Side-chain replacements in a minibinder for an AsnC family regulator

The target is an AsnC family transcriptional regulator from Actinomycetes, possibly one domain of it: MVQGYSARINPEAVGHLLSAFVAITPLDPSQPDDAPARLEHIEEVESCYSVAGEESYVLLVRVASARALEDLLQRIRTTANVRTRSTIILNTFYSDRQHIP

The starting design is a 90-residue minibinder: SKDRYLAGAAFEMKDSNGETEYAFPFLAVDKKNNTASAALEDAKEPPSDFEEVFSGETMPLEIAKKIFEELIEVFKENGKKFKGFFLLVH

In silico complex, binder last:
């Protein structure tokens, strides 16, 4: 049996590493755009992308639970003085496979 | 398809400047495929654009519902003021 939990559901299957794209928009656009520098120390923020469009940046975050996500979002809001919009994802699948030599 | 809807909750919060806003945990549901996106948005109004939220980052509806329910519980445990549910069918 590949599943090592005696046929029971792994309790981490739902709360194991929630990922989210977090789009952020400055609350005060008259201020310098320094969100990447302000957020650099937050380990749960794995990636920060500058994007074209309505929002300034999109973050990729990973957390262990919905509670951890909300706590992280609060830290992001206050640290970078931004509004957030999060889309939760469970997995990134292989759909963009690279050519394998 | 007419099998799509946004369903969520509104909780009162303060933004970083102390202004009243809402946190909207919600689902963008595709009933035909039994899938959904789970999302959380800070805003003054509930989300209303299904296509903007439904990005192809989907999961089985049952799993999305569990995440949504957990977010609701987190907001309630943190004492945030529940303001109601919303539903938009499209």

The site combines a target strand, R83 to L90, with a helix running from A66 to T78. The binder's third strand pairs with that strand, its A38, L40 and D42 making backbone hydrogen bonds to target I88, S86 and T84, while its second helix meets target A66, R67 and E70. All structures and binding changes here are computed predictions, not measurements.

Variant 1. Problem: Should M59I be avoided? Solution: In this design, yes; predicted binding drops sharply. The binder's loop residue M59 rests against target I88 and L90, and with isoleucine the binder cannot be placed reliably. A shorter, branched side chain may fail to supply packing that the starting design needs.

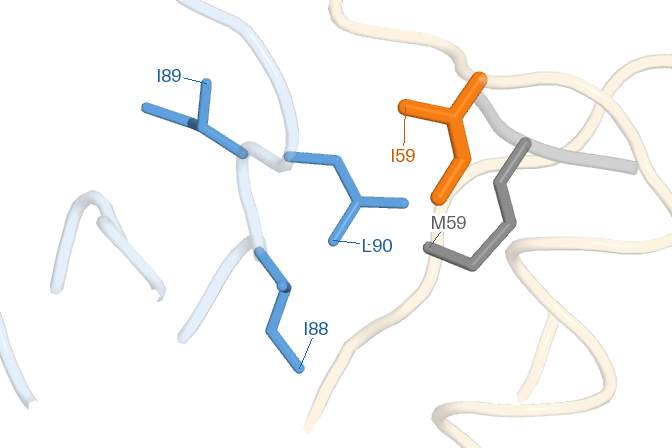
M59I beside target I88, I89 and L90, with the old side chain gray, the new one orange and target residues blue. The close-ups each come from a single predicted structure, whose polar contacts are dashed; some don't hold up in repeat predictions, and the text doesn't count them.

Variant 2. Problem: Does the binder bind better with N17W? Solution: No, it is predicted to bind worse. Binder N17, in a loop, only grazes target L27 and N81, and the variant's position on the target is uncertain. Tryptophan may be too bulky, though such faint contacts explain little.

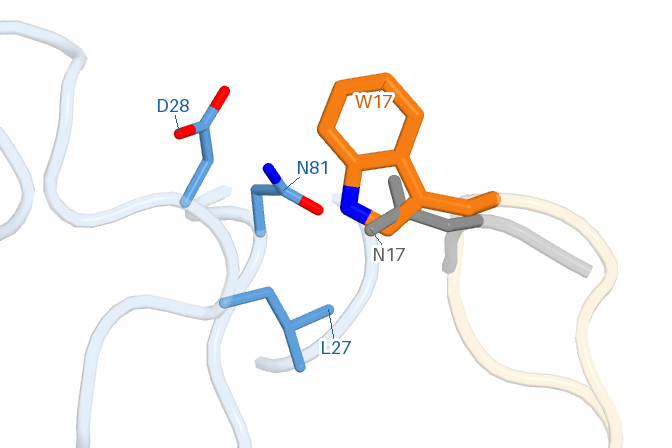
N17W near target L27, D28 and N81.

Variant 3. Problem: Does D42L improve complementarity at the interface? Solution: No, modelled binding worsens greatly. Binder D42 forms a salt bridge with target R77 and hydrogen bonds with T84. Leucine's side chain can do neither, which probably explains why no dependable complex emerges.

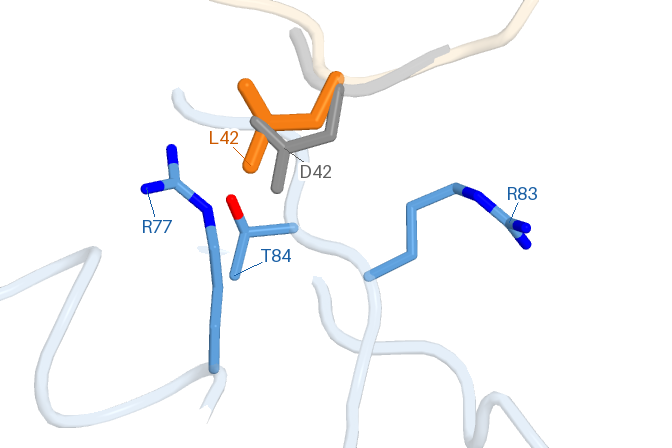
D42L, overlaid on the earlier pose, with target R77, R83 and T84.

Variant 4. Problem: For K80M, what is the direction of any change in binding? Solution: Steeply downward, in the prediction. The binder's loop residue K80 only brushes target E70, yet methionine leaves the binding mode unresolved. Losing a positive charge near that glutamate may matter, but the contact hardly accounts for so large an effect.

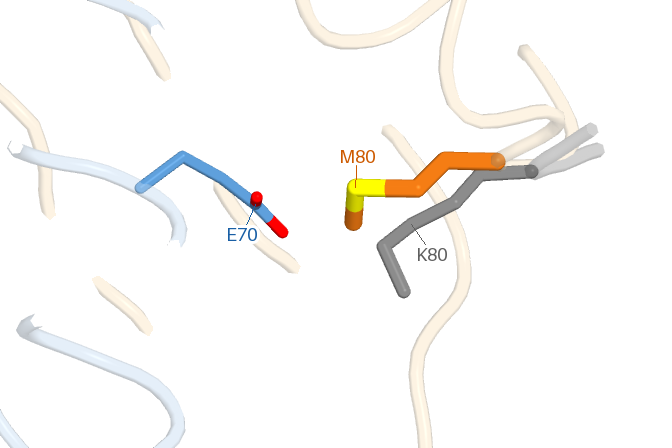
K80M near target E70.

Variant 5. Problem: In which direction does L40Y+M59I push binding? Solution: Far downward, as computed. Binder L40 lies against target L73, and binder M59 against target I88 and L90; the variant has no convincing placement. Since M59I alone is already very damaging, the tyrosine's share is unknown.

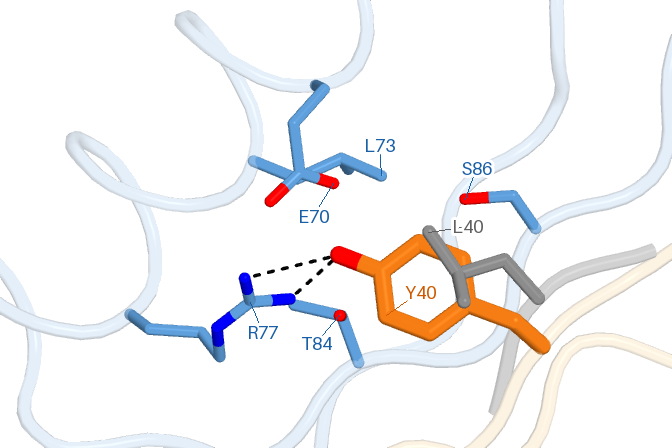
L40Y among target E70, L73, R77, T84 and S86.

Variant 6. Problem: Should E41H+L71D+N78D be avoided? Solution: Yes, expected binding falls heavily. Binder strand residue E41 touches target R85, while binder helix residues L71 and N78 meet target A66 and hydrogen-bond to R67, respectively. No trustworthy arrangement remains. A charge facing nonpolar A66 is a plausible cause, but the replacements are not separated.

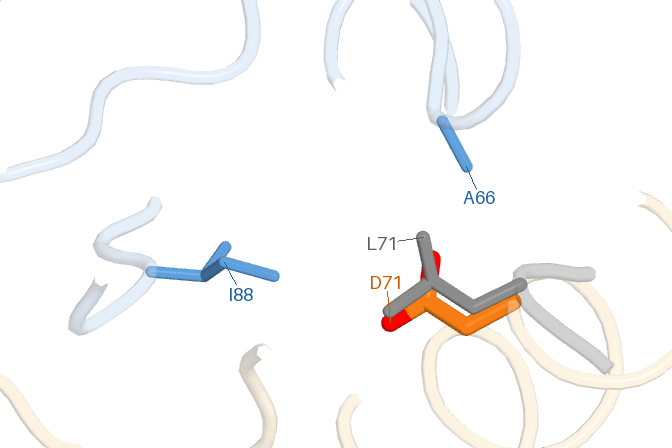
L71D, overlaid on the earlier pose, with target A66 and I88.

Variant 7. Problem: Does the binder hold the target better with A39L+I67Q? Solution: No, the prediction is far worse. Binder A39 skims target S86 and T87, and binder helix residue I67 sits against target L18 and I88. The variant's docking is uncertain. Polar glutamine may suit that greasy patch poorly, though the leucine could also contribute.

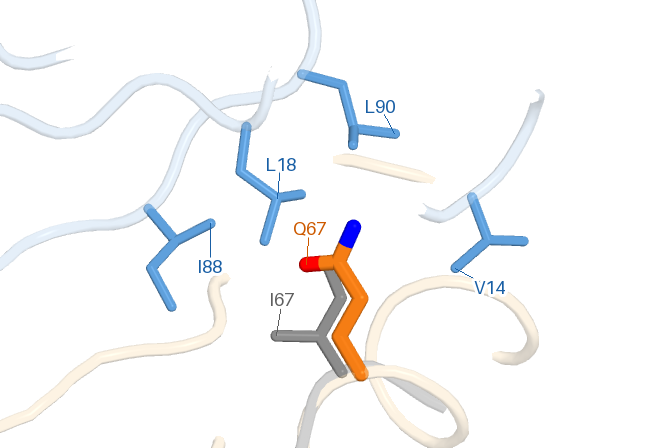
I67Q, overlaid on the earlier pose, with target V14, L18, I88 and L90.

Variant 8. Problem: Does S16N+L71F improve the fit to the target? Solution: Yes, predicted binding improves greatly. In the binder's loop, N16 keeps serine's hydrogen bond to the backbone of target R77 and adds one to N81. Where binder L71 reaches only target A66, F71 also reaches L69 and I88, apparently filling the space between the target's helix and strand. Either may help, and both are carried forward in the best design so far.

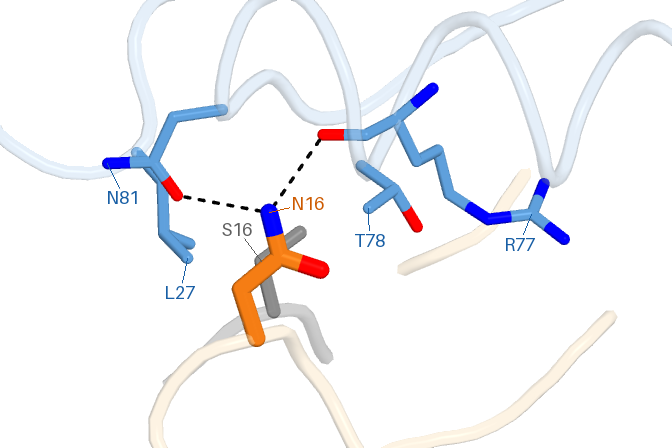
S16N with target L27, R77, T78 and N81.

Variant 9. Problem: For E52V, which way does binding move, if at all? Solution: Downward; modelled binding deteriorates. E52, in the binder's first helix, forms a salt bridge with target R85, which valine scarcely reaches. The bridge from binder E21 to target R83 also disappears. These attractions seem to outweigh any repulsion between E52 and the target's nearby E55.

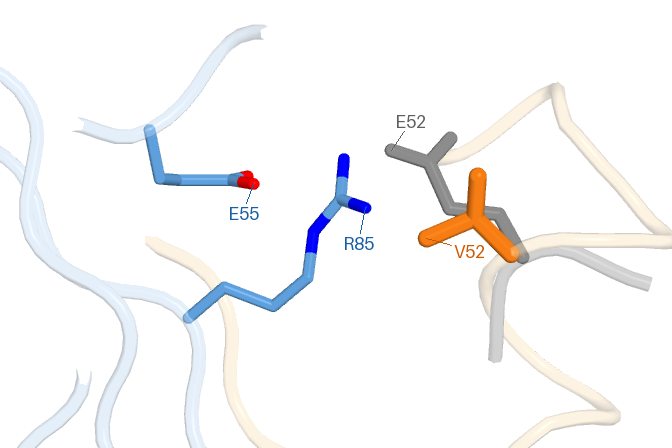
E52V beside target E55 and R85.

Variant 10. Problem: In which direction does I67M+F75H push binding? Solution: Downward, by prediction. Binder M67 adds target P11 and L18 to isoleucine's contact with I88, and binder H75 meets target E70 as phenylalanine does. Elsewhere, binder K80 gains a salt bridge to target E70, but binder E52 and N78 lose their polar links to target R85 and R67. Wider packing need not mean a better design, and neither replacement can be singled out.

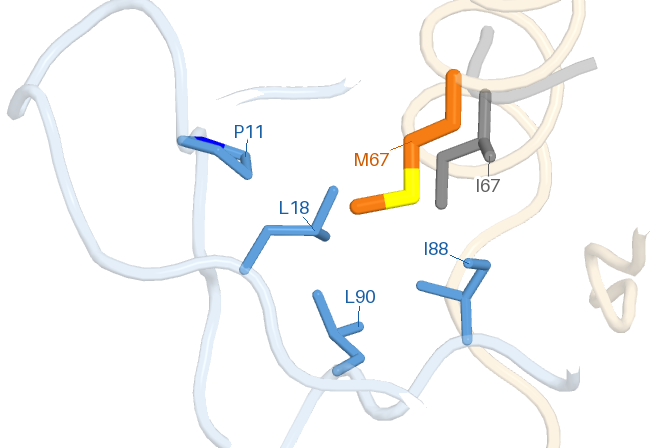
I67M with target P11, L18, I88 and L90.

Variant 11. Problem: Should A38F+E70M be avoided? Solution: Not necessarily; it is predicted to be neutral. Binder F38 still touches target I88 but lacks alanine's backbone hydrogen bond to it. Binder M70 settles against target A66, which the glutamate only grazes, while binder M59, I63 and I67 lose packing with target I88 or L90. Gains and losses may cancel, and the pair is not kept.

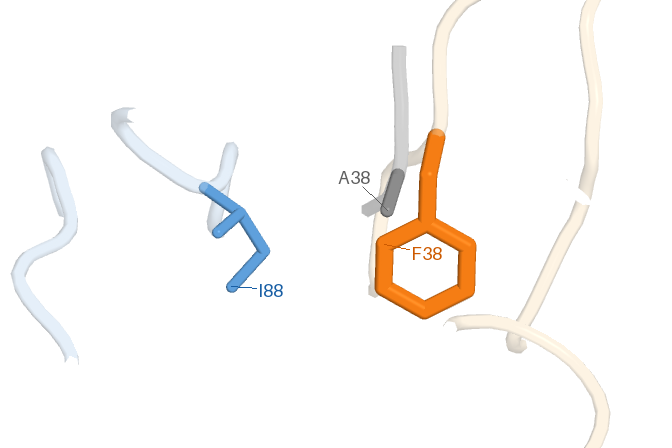
A38F against target I88.

Variant 12. Problem: Does the binder bind better with E21D+L40S+M59I? Solution: No, computed binding is about the same. Binder D21 preserves the salt bridge to target R83. Binder S40 loses target L73 but retains the backbone bond to S86, and binder I59 keeps target L90 while losing I88. M59I is tolerated here, perhaps because binder F71 now also covers I88, although the accompanying replacements could compensate. None is carried forward.

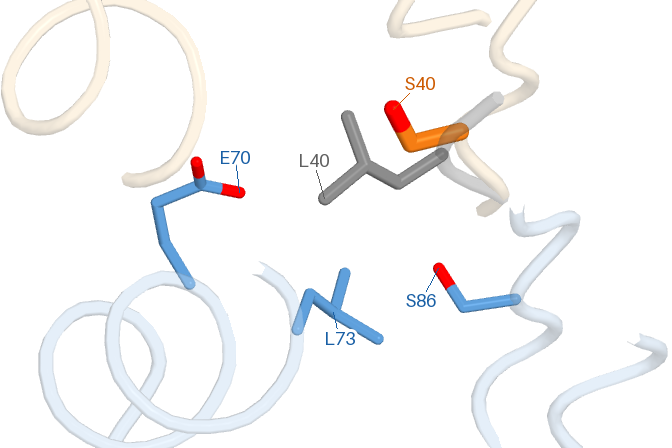
L40S near target E70, L73 and S86.

Variant 13. Problem: Does A38L improve complementarity at the interface? Solution: Yes, predicted binding improves. Like alanine, binder L38 both touches target I88 and hydrogen-bonds to its backbone. Leucine plausibly covers I88 more fully without disturbing the strand pairing, as phenylalanine may do. Other contacts shift: binder N78 gains a hydrogen bond to target D71, while binder M59 and I67 leave I88. This becomes the best design so far.

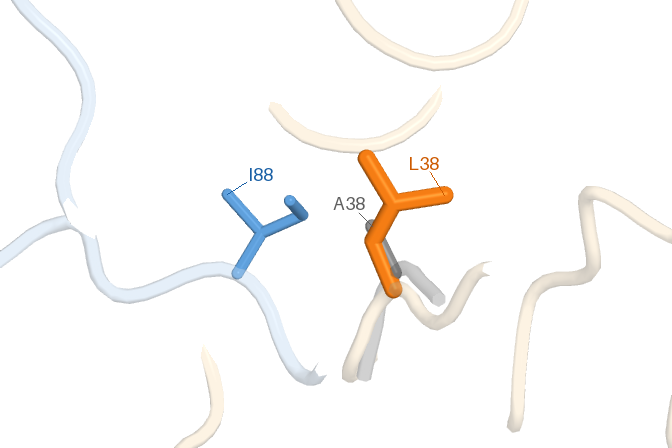
A38L against target I88.

Variant 14. Problem: For F71L, what is the direction of any change? Solution: Downward; expected binding weakens. Back at binder position 71, leucine retains target A66 but gives up L69 and I88. This single replacement isolates the phenylalanine's contribution, probably its broader nonpolar reach, and F71 stays.

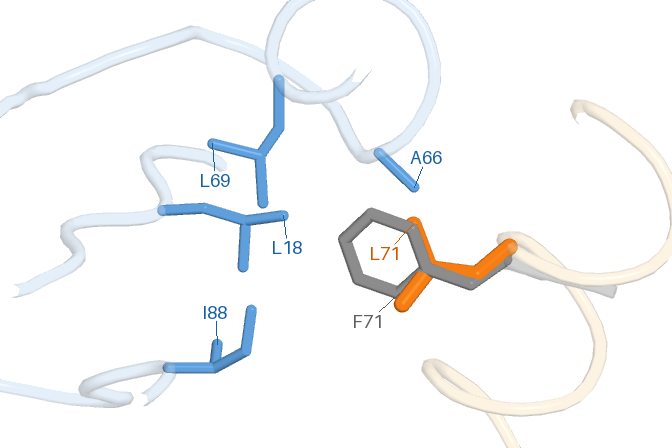
F71L among target L18, A66, L69 and I88.

Variant 15. Problem: Which way does A39F+V53Y+K66H push binding? Solution: Upward, as modelled. Binder A39 only brushes target S86, whereas F39 lies against T87. In the binder's helices, Y53 gains a faint contact with target R85, and position 66 has no lasting contact before or after. Binder E41 and E52 also gain salt bridges to R85. The credit cannot be divided, and all three replacements enter the best design so far.

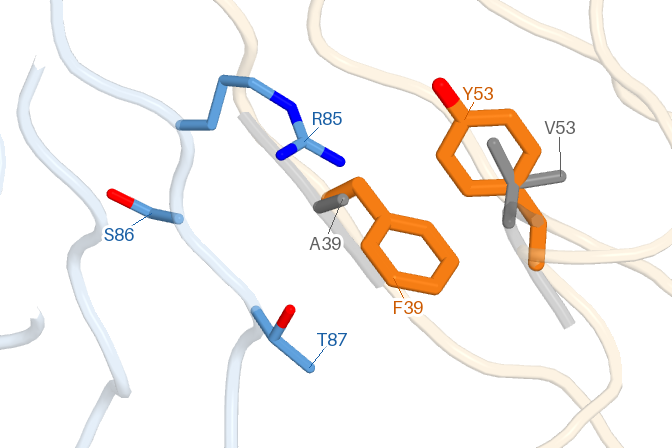
A39F+V53Y beside target R85, S86 and T87.

Variant 16. Problem: Should K44M+I63V be avoided? Solution: Not necessarily; predicted binding hardly moves. M44 removes a binder loop charge from beside the similarly charged target R83, while V63, in the binder's second helix, nearly loses isoleucine's contact with target L90. Less repulsion may offset less packing, or both may matter little. Neither is kept.

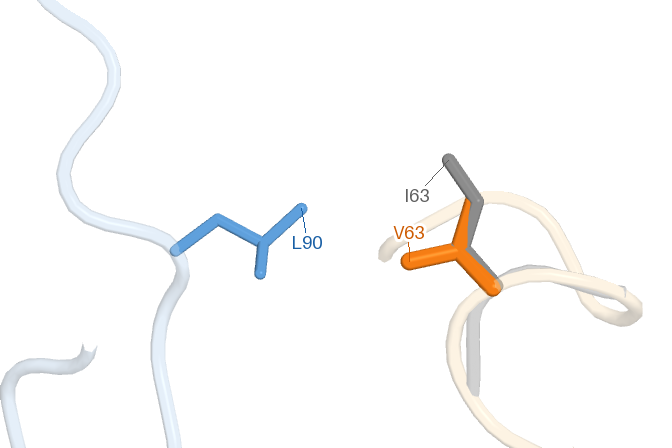
I63V next to target L90.

Variant 17. Problem: Does the binder bind better with L40N+V74T? Solution: No, it is computed to bind far worse. Binder N40 keeps the backbone bond to target S86 but loses leucine's packing against S86 and I88. Binder T74 retains valine's contacts with target R67 and E70 but loses A66. Both replacements put polar groups where nonpolar ones pack. Since serine is tolerated at position 40 in variant 12, polarity there is not a sufficient explanation.

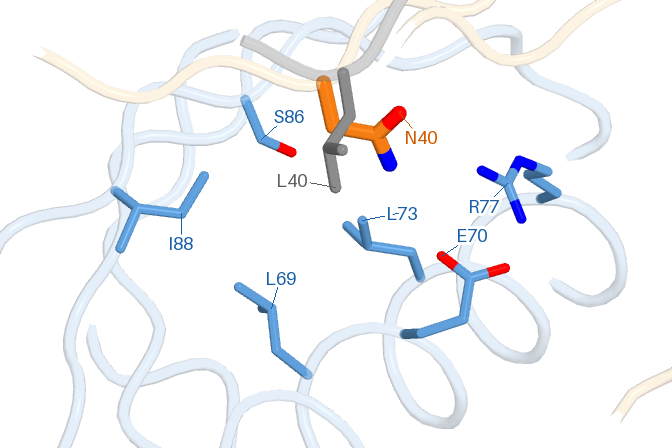
L40N among target L69, L73, S86 and I88.

Variant 18. Problem: Does F71L+V74D improve the fit at the interface? Solution: No, predicted binding worsens severely. Binder F71 and V74 together cover target A66, R67, L69, E70 and I88, and without them no reliable complex is found. F71L alone costs less in an earlier design, suggesting that aspartate adds harm, perhaps by placing a negative charge beside target A66 and E70.

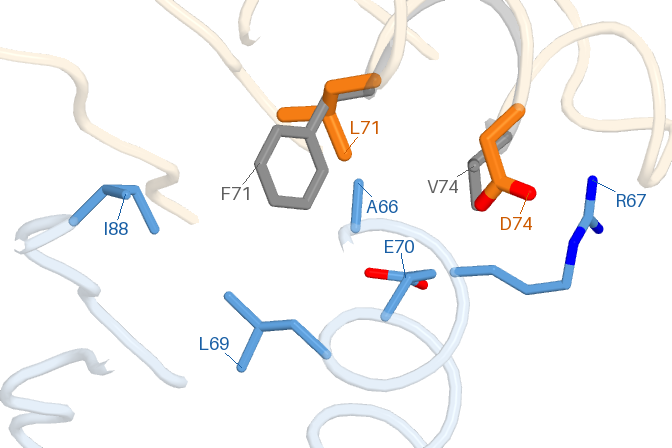
F71L+V74D, overlaid on the earlier pose, with target A66, R67, L69, E70 and I88.

The best design overall is variant 15, which carries S16N+A38L+A39F+V53Y+K66H+L71F and is predicted to bind far better than the start: SKDRYLAGAAFEMKDNNGETEYAFPFLAVDKKNNTASLFLEDAKEPPSDFEEYFSGETMPLEIAKHIFEEFIEVFKENGKKFKGFFLLVH

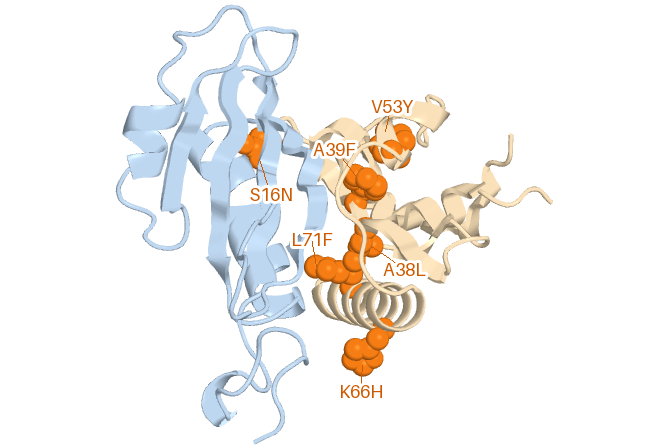
The final complex, with the target pale blue, the binder pale orange and side chains that differ from the start as orange spheres.

For this target, the predictions favor a binder strand paired with target T84, S86 and I88, backed by nonpolar packing. The clearest preferences are leucine at binder position 38, against target I88, and phenylalanine at binder position 71, spanning target A66, L69 and I88. Around that core they favor complementary charges: binder D42 for target R77, binder E52 for target R85 and binder K80 near target E70. Hydrogen-bonding N16, aromatic F39 and nonpolar V74 in the binder are supported only by combined replacements.

The predictions discourage making those charged binder positions nonpolar, placing tryptophan at 17 and, less certainly, putting polar or acidic side chains at 67, 71 or 74. Binder positions 40 and 59 depend on their surroundings, with leucine and methionine the safer choices.